A nanobody against a DUF4258 domain: reading an interface through its substitutions

At the centre of this site a tryptophan from the target, Trp50, lies against the binder, with a phenylalanine next to it and an arginine close by. Most of what follows concerns what a binder can place against that trio. The target is a bacterial DUF4258 domain-containing protein, and the binder is a nanobody, a single antibody domain that makes contact mainly through its three CDR loops.

Target: MPILSLKSARSKIREILQGGHSTVFPTVHCKERMIERNVQMDDLLHLLFWGTVEHGQELDDKAQNIFRVTGGDIEGEPLIVVVQIVIEDNRLNCISVF
Starting nanobody: QVQLQESGGGSVQAGGSLKLSCAASGRTFSDMAMGWFRQAPGQDREFVATIFGESLTLYADSVKGRFTISRDNAKNTGYLQMNSLKPEDTAVYYCAAVSPGDENEGIPPQYWGQGTQVTVSS

Modelled complex:
Amino acid sequence: MPILSLKSARSKIREILQGGHSTVFPTVHCKERMIERNVQMDDLLHLLFWGTVEHGQELDDKAQNIFRVTGGDIEGEPLIVVVQIVIEDNRLNCISVF
Amino acid sequence: QVQLQESGGGSVQAGGSLKLSCAASGRTFSDMAMGWFRQAPGQDREFVATIFGESLTLYADSVKGRFTISRDNAKNTGYLQMNSLKPEDTAVYYCAAVSPGDENEGIPPQYWGQGTQVTVSS
């Protein structure tokens, strides 16, 4: 399982997003956070596509291909998603939003 | 490299229509997402619309139902049809694009045009 650099992560996220909504999987926790923040799936897609990719903040995030994507929602309000790139399944697991 | 050139801006009365174009050169537009952003004087640049692939679109709430983003991959050009224009739509409109496979860039994977002015009079 390759560990992605920031550049490769950025490219891979965009490649996966070409499959649309069916490639983005919020966890139960992420869905709860989205409700709390009034974040819709379209806001998440917007952020994943246009946002800045950073390394995850936990020690084992790099080995799991977990990253932070920072930017704004569709209306420009600050938004961050913690996302795991699952290369073998061609999908993005969204772990939480802030 | 990708270069983007906007056109189609201008002045129009409230209620009128304009169609903006964004011509891309360098790479084939079909494997990129593209979008439109705008900036009014004294305001931050704000999102207007994005098109993914052929038919997946996102819009800011302020333009839904009035603006339509589209693309013509044969012409390597994206479009923003703006109907029912309001004075609040006055801004410089920027085309932006991202390449999914452009890993040789050490910068953010976004390309921006120089902008085109849209002015809507009362």

Numbering is sequential along each chain, not an antibody scheme. Every structure and every binding outcome in this document is computed, a model's prediction rather than an experimental measurement.

In the starting design, the binder's Thr50, Ala96, Val98 and framework Phe37 lie against target Trp50, while Ala33 and Phe52 meet target Phe49. Leu58 sits among target Asp42, Leu45 and His46. The CDR3 loop runs past target Lys7, Ser11 and Arg14. Each mutant below is built on the incumbent, the best design so far.

Problem: Could you give me your best estimate of whether T50I/Q110I strengthens, weakens or preserves binding to the target? Thr50, in CDR2, hydrogen-bonds with target Trp50 and rests against it. Gln110, in CDR3, uses its side chain to hydrogen-bond to the backbone of Trp50.

Solution: Weakens, by this estimate, and by a large margin. The incumbent stands. The model finds no trustworthy placement for the mutant, so its new contacts can't be read. Isoleucine's side chain can't hydrogen-bond, so both polar links to Trp50 are probably lost, though the pair doesn't show which matters more.

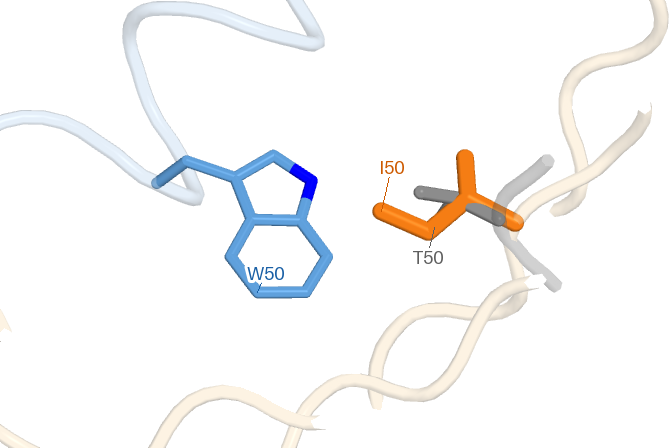
Close-up of T50I beside target Trp50, with the old side chain in gray, the new one in orange and the target's residues in blue. In every panel, a dashed line is a polar contact in that particular model; the text counts only contacts that most of the models share.

Problem: Is the T50F/P100I/I107S variant predicted to strengthen or weaken binding to the target? Thr50 has the role just described. Pro100, in CDR3, lies on target Arg14 and hydrogen-bonds to Ser11 through its backbone. Ile107 has no steady contact.

Solution: Predicted to weaken it. The incumbent stays. Phe50 covers target Phe49 and Trp50, and Ile100 reaches Arg14, Glu15 and Gln18, while Ser107 still touches nothing steadily. Yet Ala96 comes away from Trp50, and Gln110 loses its hydrogen bond there. A likely reading is that the added greasy contact doesn't repay the lost polar ones.

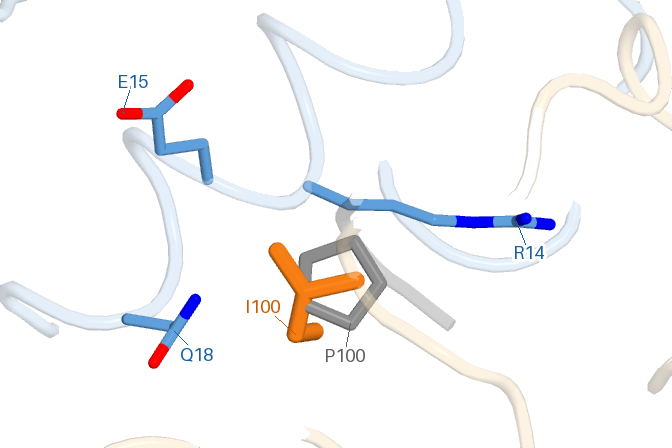
Close-up of P100I with target Arg14, Glu15 and Gln18.

Problem: Does A33G/Q110W weaken or strengthen predicted binding to the target? Ala33, in CDR1, rests on target Phe49. Gln110 still holds the backbone of Trp50.

Solution: Strengthens, the model predicts. Both substitutions carry forward into a new incumbent. Gly33 now only grazes Phe49, and Trp110 makes light contact with target Arg14, Trp50 and Thr52. Thr50 gains contact with Phe49. These changes are too modest to account for the gain, and the two substitutions can't be credited separately.

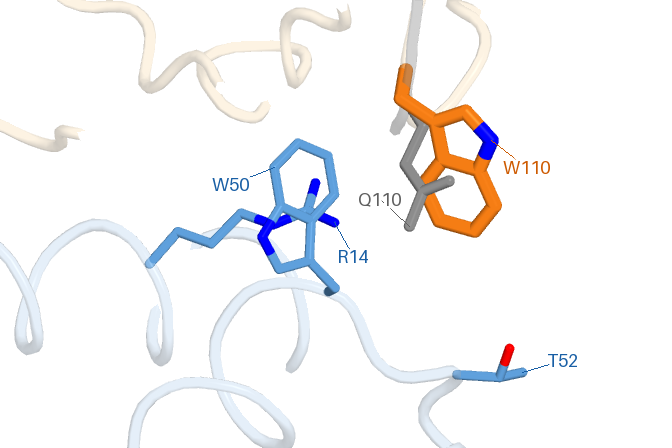
Close-up of Q110W with target Arg14, Trp50 and Thr52.

Problem: In what direction, if any, would L56N/G101S move predicted binding to the target? Leu56, in CDR2, lies against target Leu45. Gly101, in CDR3, lightly meets Ser11.

Solution: Downward, and far, in the model's judgement. The incumbent is unchanged. The mutant has no reliable pose from which to read contacts. A side chain at position 101 may crowd the loop near Ser11, but the pairing leaves that untested.

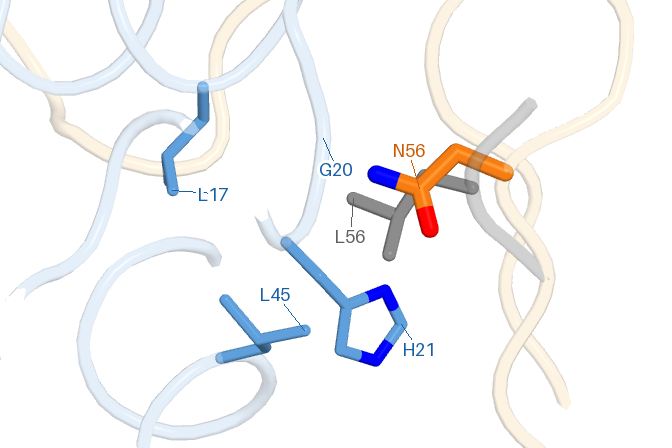
Close-up of L56N, laid onto the earlier design's pose, with target Leu17, Gly20, His21 and Leu45.

Problem: Could you give me your best estimate of whether L56R/G101E strengthens, weakens or preserves binding to the target? The same two positions change, this time to charged residues. Leu56 touches target Leu45, and Gly101 brushes Ser11.

Solution: Weakens, by this estimate, and again heavily. The incumbent holds. No dependable placement emerges, so the new contacts are unknown. Glu101 is much larger than glycine, so crowding is again a fair guess, with the effect of Arg56 still tangled up in it.

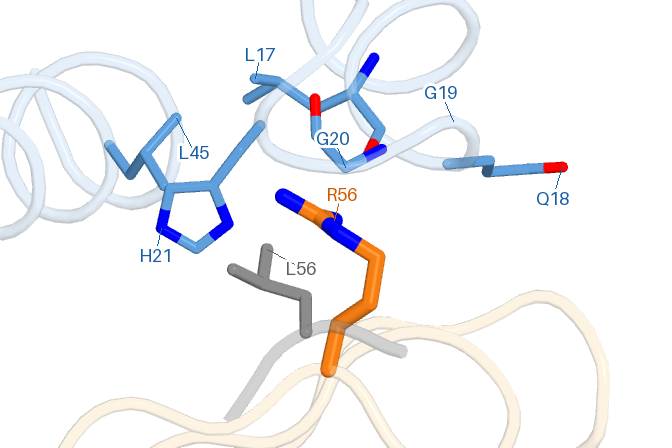
Close-up of L56R, laid onto the earlier design's pose, with target Leu17, Gln18, Gly19, Gly20, His21 and Leu45.

Problem: Is the G33R/S55N variant predicted to strengthen or weaken binding to the target? Gly33 lightly meets target Phe49. Ser55, in CDR2, skims Gln18 and Gly20.

Solution: Predicted to weaken it, by a wide margin. The incumbent remains. The model can't settle how this mutant docks. Arginine puts a long, charged side chain where there was none, next to an aromatic residue, and that is a plausible source of trouble, though Asn55 can't be cleared.

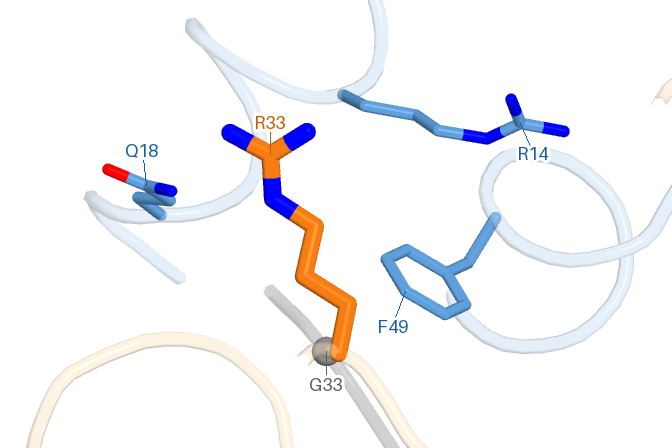
Close-up of G33R with target Arg14, Gln18 and Phe49.

Problem: Does L56Y/L58F/E105D weaken or strengthen predicted binding to the target? Leu56 touches target Leu45. Leu58, also in CDR2, nestles among Asp42, Leu45 and His46. Glu105, in CDR3, lightly meets Lys7.

Solution: Weakens, and severely, according to the model. The incumbent stays in place. The mutant's new contacts can't be trusted, as no firm pose is found. Two larger aromatic side chains now occupy neighbouring ground, so a poor fit around position 58 is plausible. Asp105 keeps the charge but is shorter, and its share is unknown.

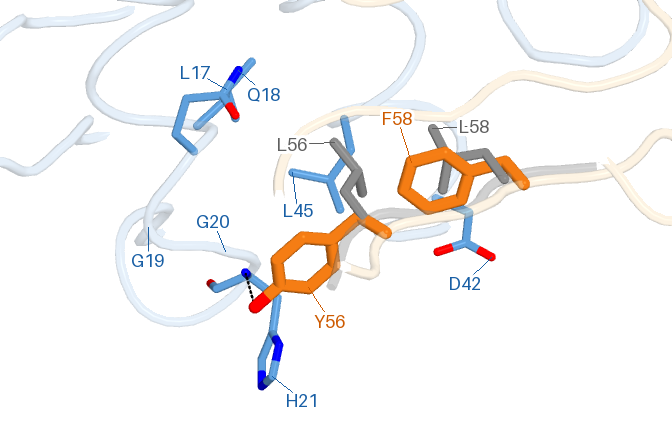
Close-up of L56Y and L58F with target Leu17, Gln18, Gly19, Gly20, His21, Asp42 and Leu45.

Problem: In what direction, if any, would T50L/G106D move predicted binding to the target? Thr50 lies on target Phe49 and Trp50 and hydrogen-bonds with Trp50. Gly106, in CDR3, has no steady contact.

Solution: Downward, the model expects. The incumbent is kept. Leu50 still covers both aromatics but loses the hydrogen bond. Asp106 lightly meets Lys7, and Ser55 gains a side-chain hydrogen bond to the backbone of Gly19. Against that, Ala96 leaves Trp50 and Pro109 loses its backbone hydrogen bond to Arg14. Leucine offers grease but no polar group, which may be part of the cost.

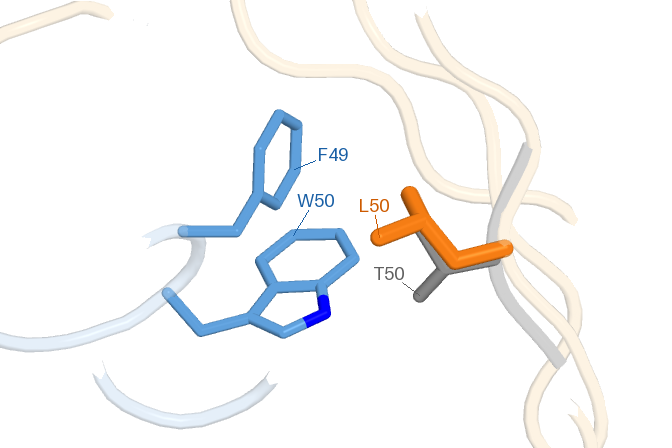
Close-up of T50L with target Phe49 and Trp50.

Problem: Could you give me your best estimate of whether G33S/G35N/L58V strengthens, weakens or preserves binding to the target? Gly33 skims target Phe49 and Gly35, also in CDR1, skims Trp50. Leu58 fills the space by Asp42, Leu45 and His46.

Solution: Weakens, by this estimate, and by a lot. The incumbent survives. Once more there is no believable pose to inspect. Valine is smaller than leucine and may fill that space less well, while the two glycines gain bulk beside aromatic residues. Any of the three could be responsible.

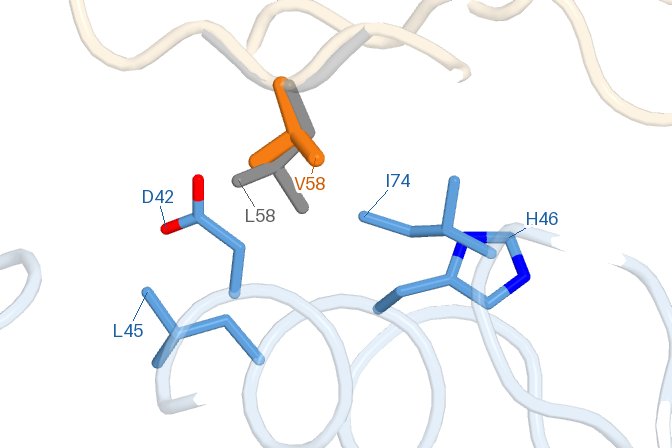
Close-up of L58V, laid onto the earlier design's pose, with target Asp42, Leu45, His46 and Ile74.

Problem: Is the L56F/L58D variant predicted to strengthen or weaken binding to the target? Leu56 rests on target Leu45. Leu58 meets that same leucine, along with Asp42 and His46.

Solution: Predicted to weaken it, strongly. The incumbent is untouched. The mutant's placement is too uncertain to give contacts. Asp58 would trade a greasy side chain for a negative charge near target Asp42, which is also negative, so repulsion is a reasonable suspicion. Phe56 changes too, so the blame isn't settled.

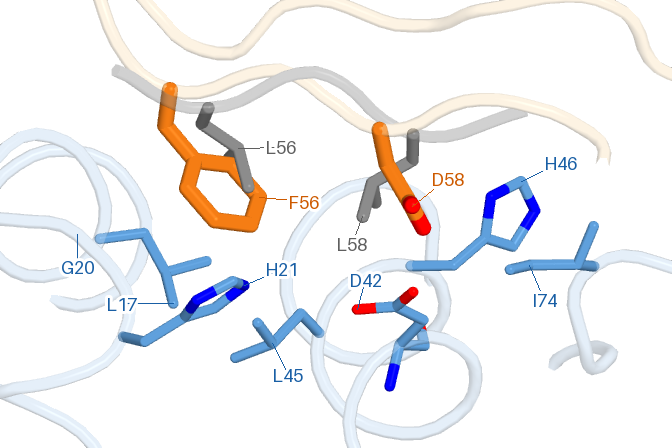
Close-up of L56F and L58D with target Leu17, Gly20, His21, Asp42, Leu45, His46 and Ile74.

Problem: Does D102I/E105D weaken or strengthen predicted binding to the target? Both residues are in CDR3. Asp102 lightly meets target Ser11, and Glu105 lightly meets Lys7.

Solution: Weakens, by a large predicted amount. The incumbent continues. Ile102 now grazes Lys7, and Asp105 has no steady contact. Ser99 gains a backbone hydrogen bond to Arg14 and Pro100 meets Ser11, but Glu103 loses its contact and hydrogen bond with Ser8, and Pro109 loses its backbone hydrogen bond to Arg14. Less negative charge beside Lys7 may contribute.

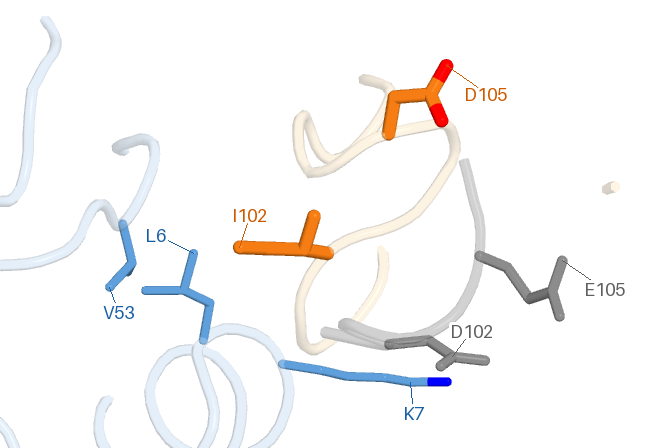
Close-up of D102I and E105D, the old binder laid onto the new pose, with target Leu6, Lys7 and Val53.

Problem: In what direction, if any, would L56Q/V98L move predicted binding to the target? Leu56 touches target Leu45. Val98, in CDR3, lies against Arg14, Phe49 and Trp50.

Solution: Downward, steeply, by the model's reckoning. The incumbent is retained. No pose is firm enough to show new contacts. Leucine is larger than valine and may not fit as well at the centre of the site, but Gln56 arrives with it, so this stays a guess.

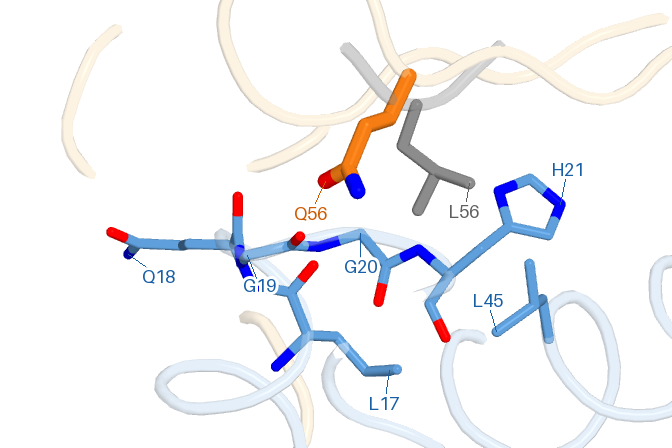
Close-up of L56Q, laid onto the earlier design's pose, with target Leu17, Gln18, Gly19, Gly20, His21 and Leu45.

Problem: Could you give me your best estimate of whether F52E/E103D strengthens, weakens or preserves binding to the target? Phe52, in CDR2, covers target Arg14, Leu17, Gln18 and Phe49. Glu103, in CDR3, sits against Lys7 and Ser8 and hydrogen-bonds with Ser8.

Solution: Weakens, by this estimate, and greatly. The incumbent holds its place. The model offers no secure docking for the mutant. Glutamate gives up a broad aromatic surface and brings charge next to Leu17 and Phe49, a likely penalty. Asp103 keeps the charge on a shorter side chain, and its share is unknown.

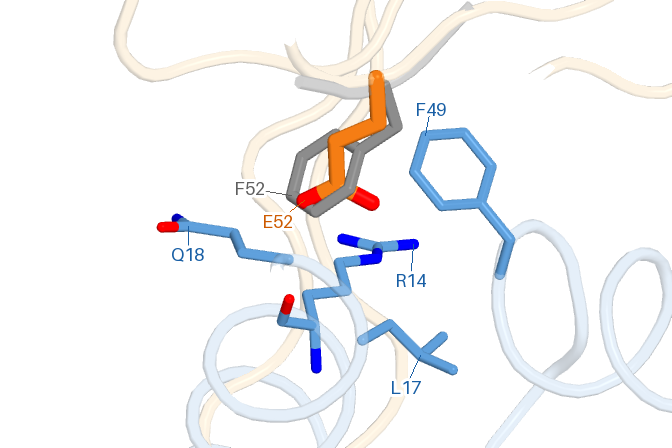
Close-up of F52E, laid onto the earlier design's pose, with target Arg14, Leu17, Gln18 and Phe49.

Problem: Is the L56T/G106L variant predicted to strengthen or weaken binding to the target? Leu56 lies against target Leu45. Gly106 has no steady contact.

Solution: Predicted to weaken it. The incumbent stays. Thr56 meets Gly20 instead, and Leu106 finds Leu6. Ser99 gains a backbone hydrogen bond to Arg14 and Pro108 meets Arg10. In exchange, Glu103 lets go of Ser8 entirely, and Pro109 loses its backbone hydrogen bond to Arg14. Those lost polar links may outweigh the new contacts.

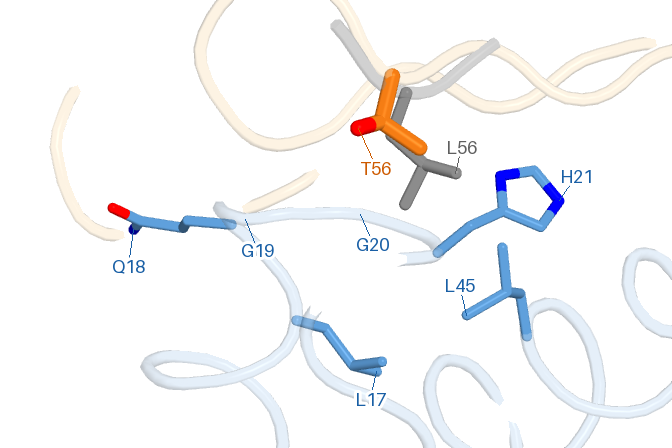
Close-up of L56T with target Leu17, Gln18, Gly19, Gly20, His21 and Leu45.

Problem: Does M34I/P109A weaken or strengthen predicted binding to the target? Met34, in CDR1, lightly meets target Phe49 and Trp50. Pro109, in CDR3, lies on Arg10 and makes a backbone hydrogen bond to Arg14.

Solution: Weakens, and badly, in the prediction. The incumbent is not displaced. The mutant's pose is unresolved, so its contacts are too. Alanine is smaller than proline and would cover less of Arg10, a possible loss, but Ile34 may matter as much.

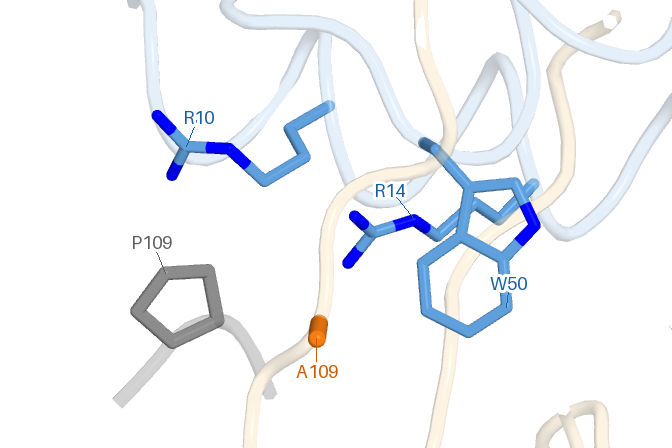
Close-up of P109A, laid onto the earlier design's pose, with target Arg10, Arg14 and Trp50.

Problem: In what direction, if any, would E54G/W110E move predicted binding to the target? Glu54, in CDR2, has no steady contact. Trp110 only lightly meets target Arg14, Trp50 and Thr52.

Solution: Upward, and by a large margin, the model predicts. Both substitutions are kept, giving a new incumbent. Glu110 forms a salt bridge with Arg14, and the backbone of Gly53 gains a hydrogen bond to Gln18. Gly54 touches nothing steadily, and Glu103 loses its contact and hydrogen bond with Ser8. Opposite charges meeting at Arg14 are the most visible likely reason, though E54G could also help.

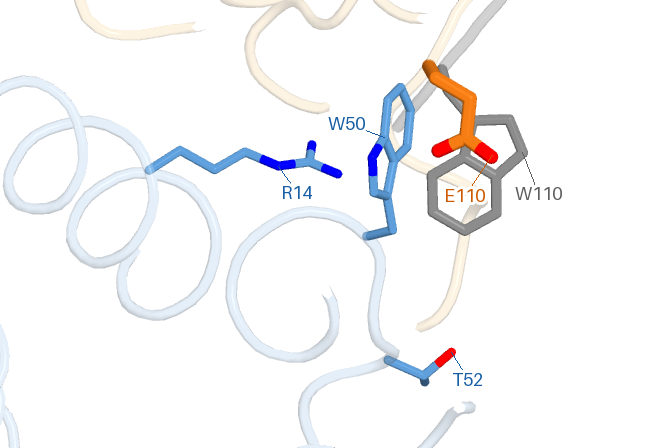
Close-up of W110E with target Arg14, Trp50 and Thr52.

Problem: Could you give me your best estimate of whether G53A/G101S strengthens, weakens or preserves binding to the target? Gly53, in CDR2, makes the backbone hydrogen bond to target Gln18. Gly101 lightly meets Ser11.

Solution: Weakens, by this estimate, and sharply. The incumbent remains. Ala53 only skims Gln18, its hydrogen bond gone, and Ser101 has no steady contact. Even a small added side chain may be unwelcome at these glycines, but the mutant can't say at which.

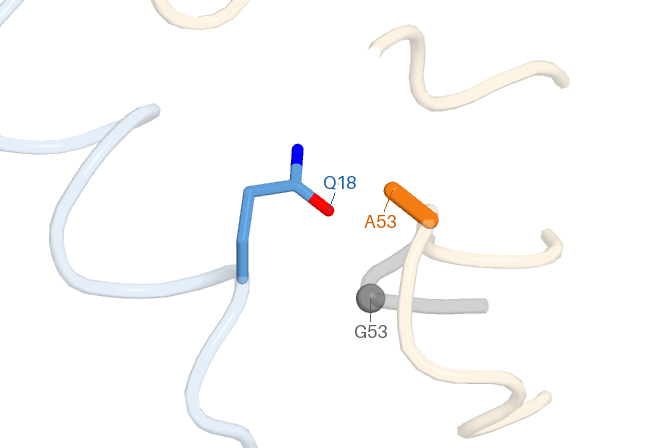
Close-up of G53A with target Gln18.

Problem: Is the G33S/G35R/L58V variant predicted to strengthen or weaken binding to the target? Gly33 and Gly35 lightly meet target Phe49 and Trp50 respectively. Leu58 still sits against Asp42, Leu45 and His46.

Solution: Predicted to weaken it, by a great deal. The incumbent is unmoved. There is no convincing pose to examine. Arg35 is a large charged side chain where glycine sat beside Trp50, so crowding is likely, while Ser33 and the smaller Val58 may add to the harm.

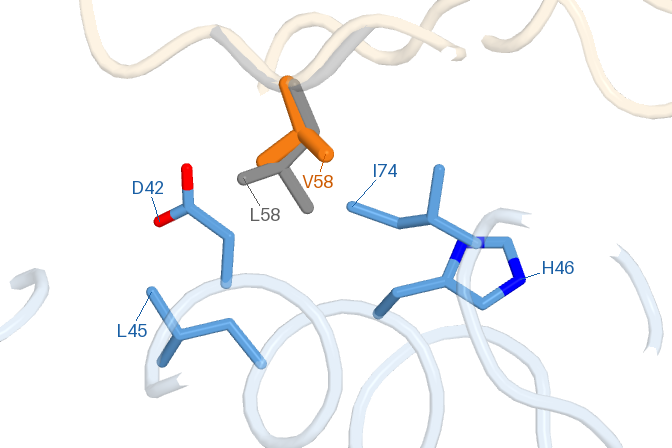
Close-up of L58V, laid onto the earlier design's pose, with target Asp42, Leu45, His46 and Ile74.

Problem: Does D31N/L56N/N104D weaken or strengthen predicted binding to the target? Asp31, in CDR1, lightly meets target Gln18. Leu56 now rests on Gly20. Asn104, in CDR3, has no steady contact.

Solution: Strengthens, the model predicts. All three substitutions are carried forward. Asn31 loses its light contact, Asn56 only skims Gly20 and His21, and Asp104 still touches nothing steadily. Pro109 also leaves Arg10. The visible contacts thin out, so they don't explain the gain, and no one substitution can claim it.

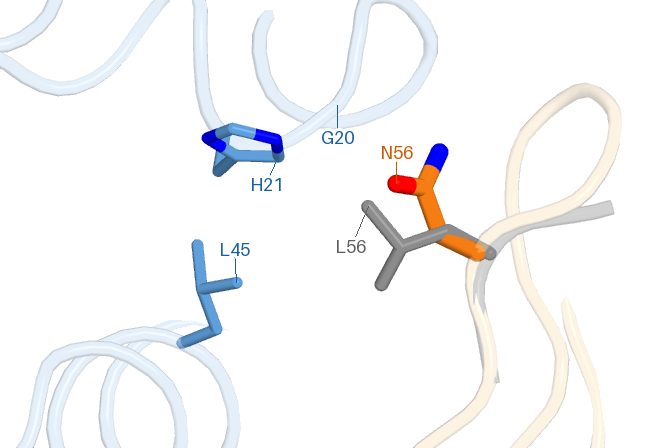
Close-up of L56N with target Gly20, His21 and Leu45.

This last mutant is the overall best, predicted to bind far better than the starting design, with a confidently modelled interface.

Final nanobody: QVQLQESGGGSVQAGGSLKLSCAASGRTFSNMGMGWFRQAPGQDREFVATIFGGSNTLYADSVKGRFTISRDNAKNTGYLQMNSLKPEDTAVYYCAAVSPGDEDEGIPPEYWGQGTQVTVSS

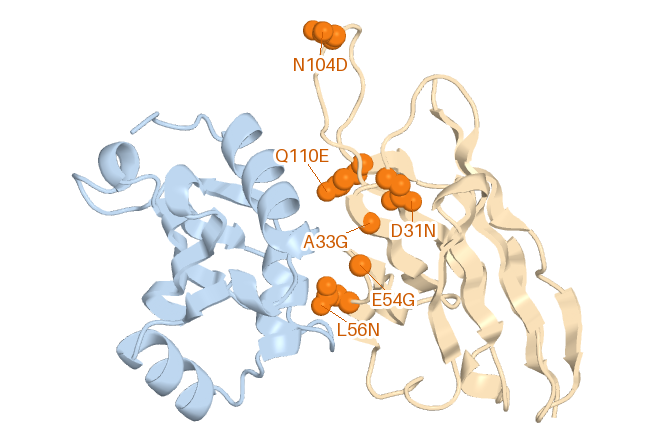
The whole final complex, with the target in pale blue, the binder in pale orange and the side chains that differ from the start as orange spheres.

What does this target want from a binder? The predictions favor a compact, mostly greasy centre against target Phe49 and Trp50, built from the binder's Phe37, Thr50, Phe52, Ala96 and Val98. Position 50 seems to need a small side chain that can also hydrogen-bond: isoleucine, phenylalanine and leucine all appear in weaker mutants, though never alone. Keep Phe52 aromatic and Val98 as it is; the single alternative tried at each did badly, in company.

Leu58 suits the space by Asp42, Leu45 and His46. Phenylalanine, valine and aspartate all fall in much weaker mutants, again never alone, so the safer course is to avoid changing its size or adding negative charge. Position 56, nearby, is less clear: asparagine appears in both a much weaker mutant and the final design, so leucine doesn't seem essential there.

At position 110, an acid facing Arg14 is the best-supported choice. Tryptophan also came with a gain, but isoleucine with a large loss. Preserve the glycines at 33, 35, 53 and 101, since every mutant that adds a side chain to one of them is predicted to be far weaker, always with other changes present. Finally, Met32 and Gly53 both hydrogen-bond to Gln18 through their backbones, so the loop shapes that allow this are worth protecting.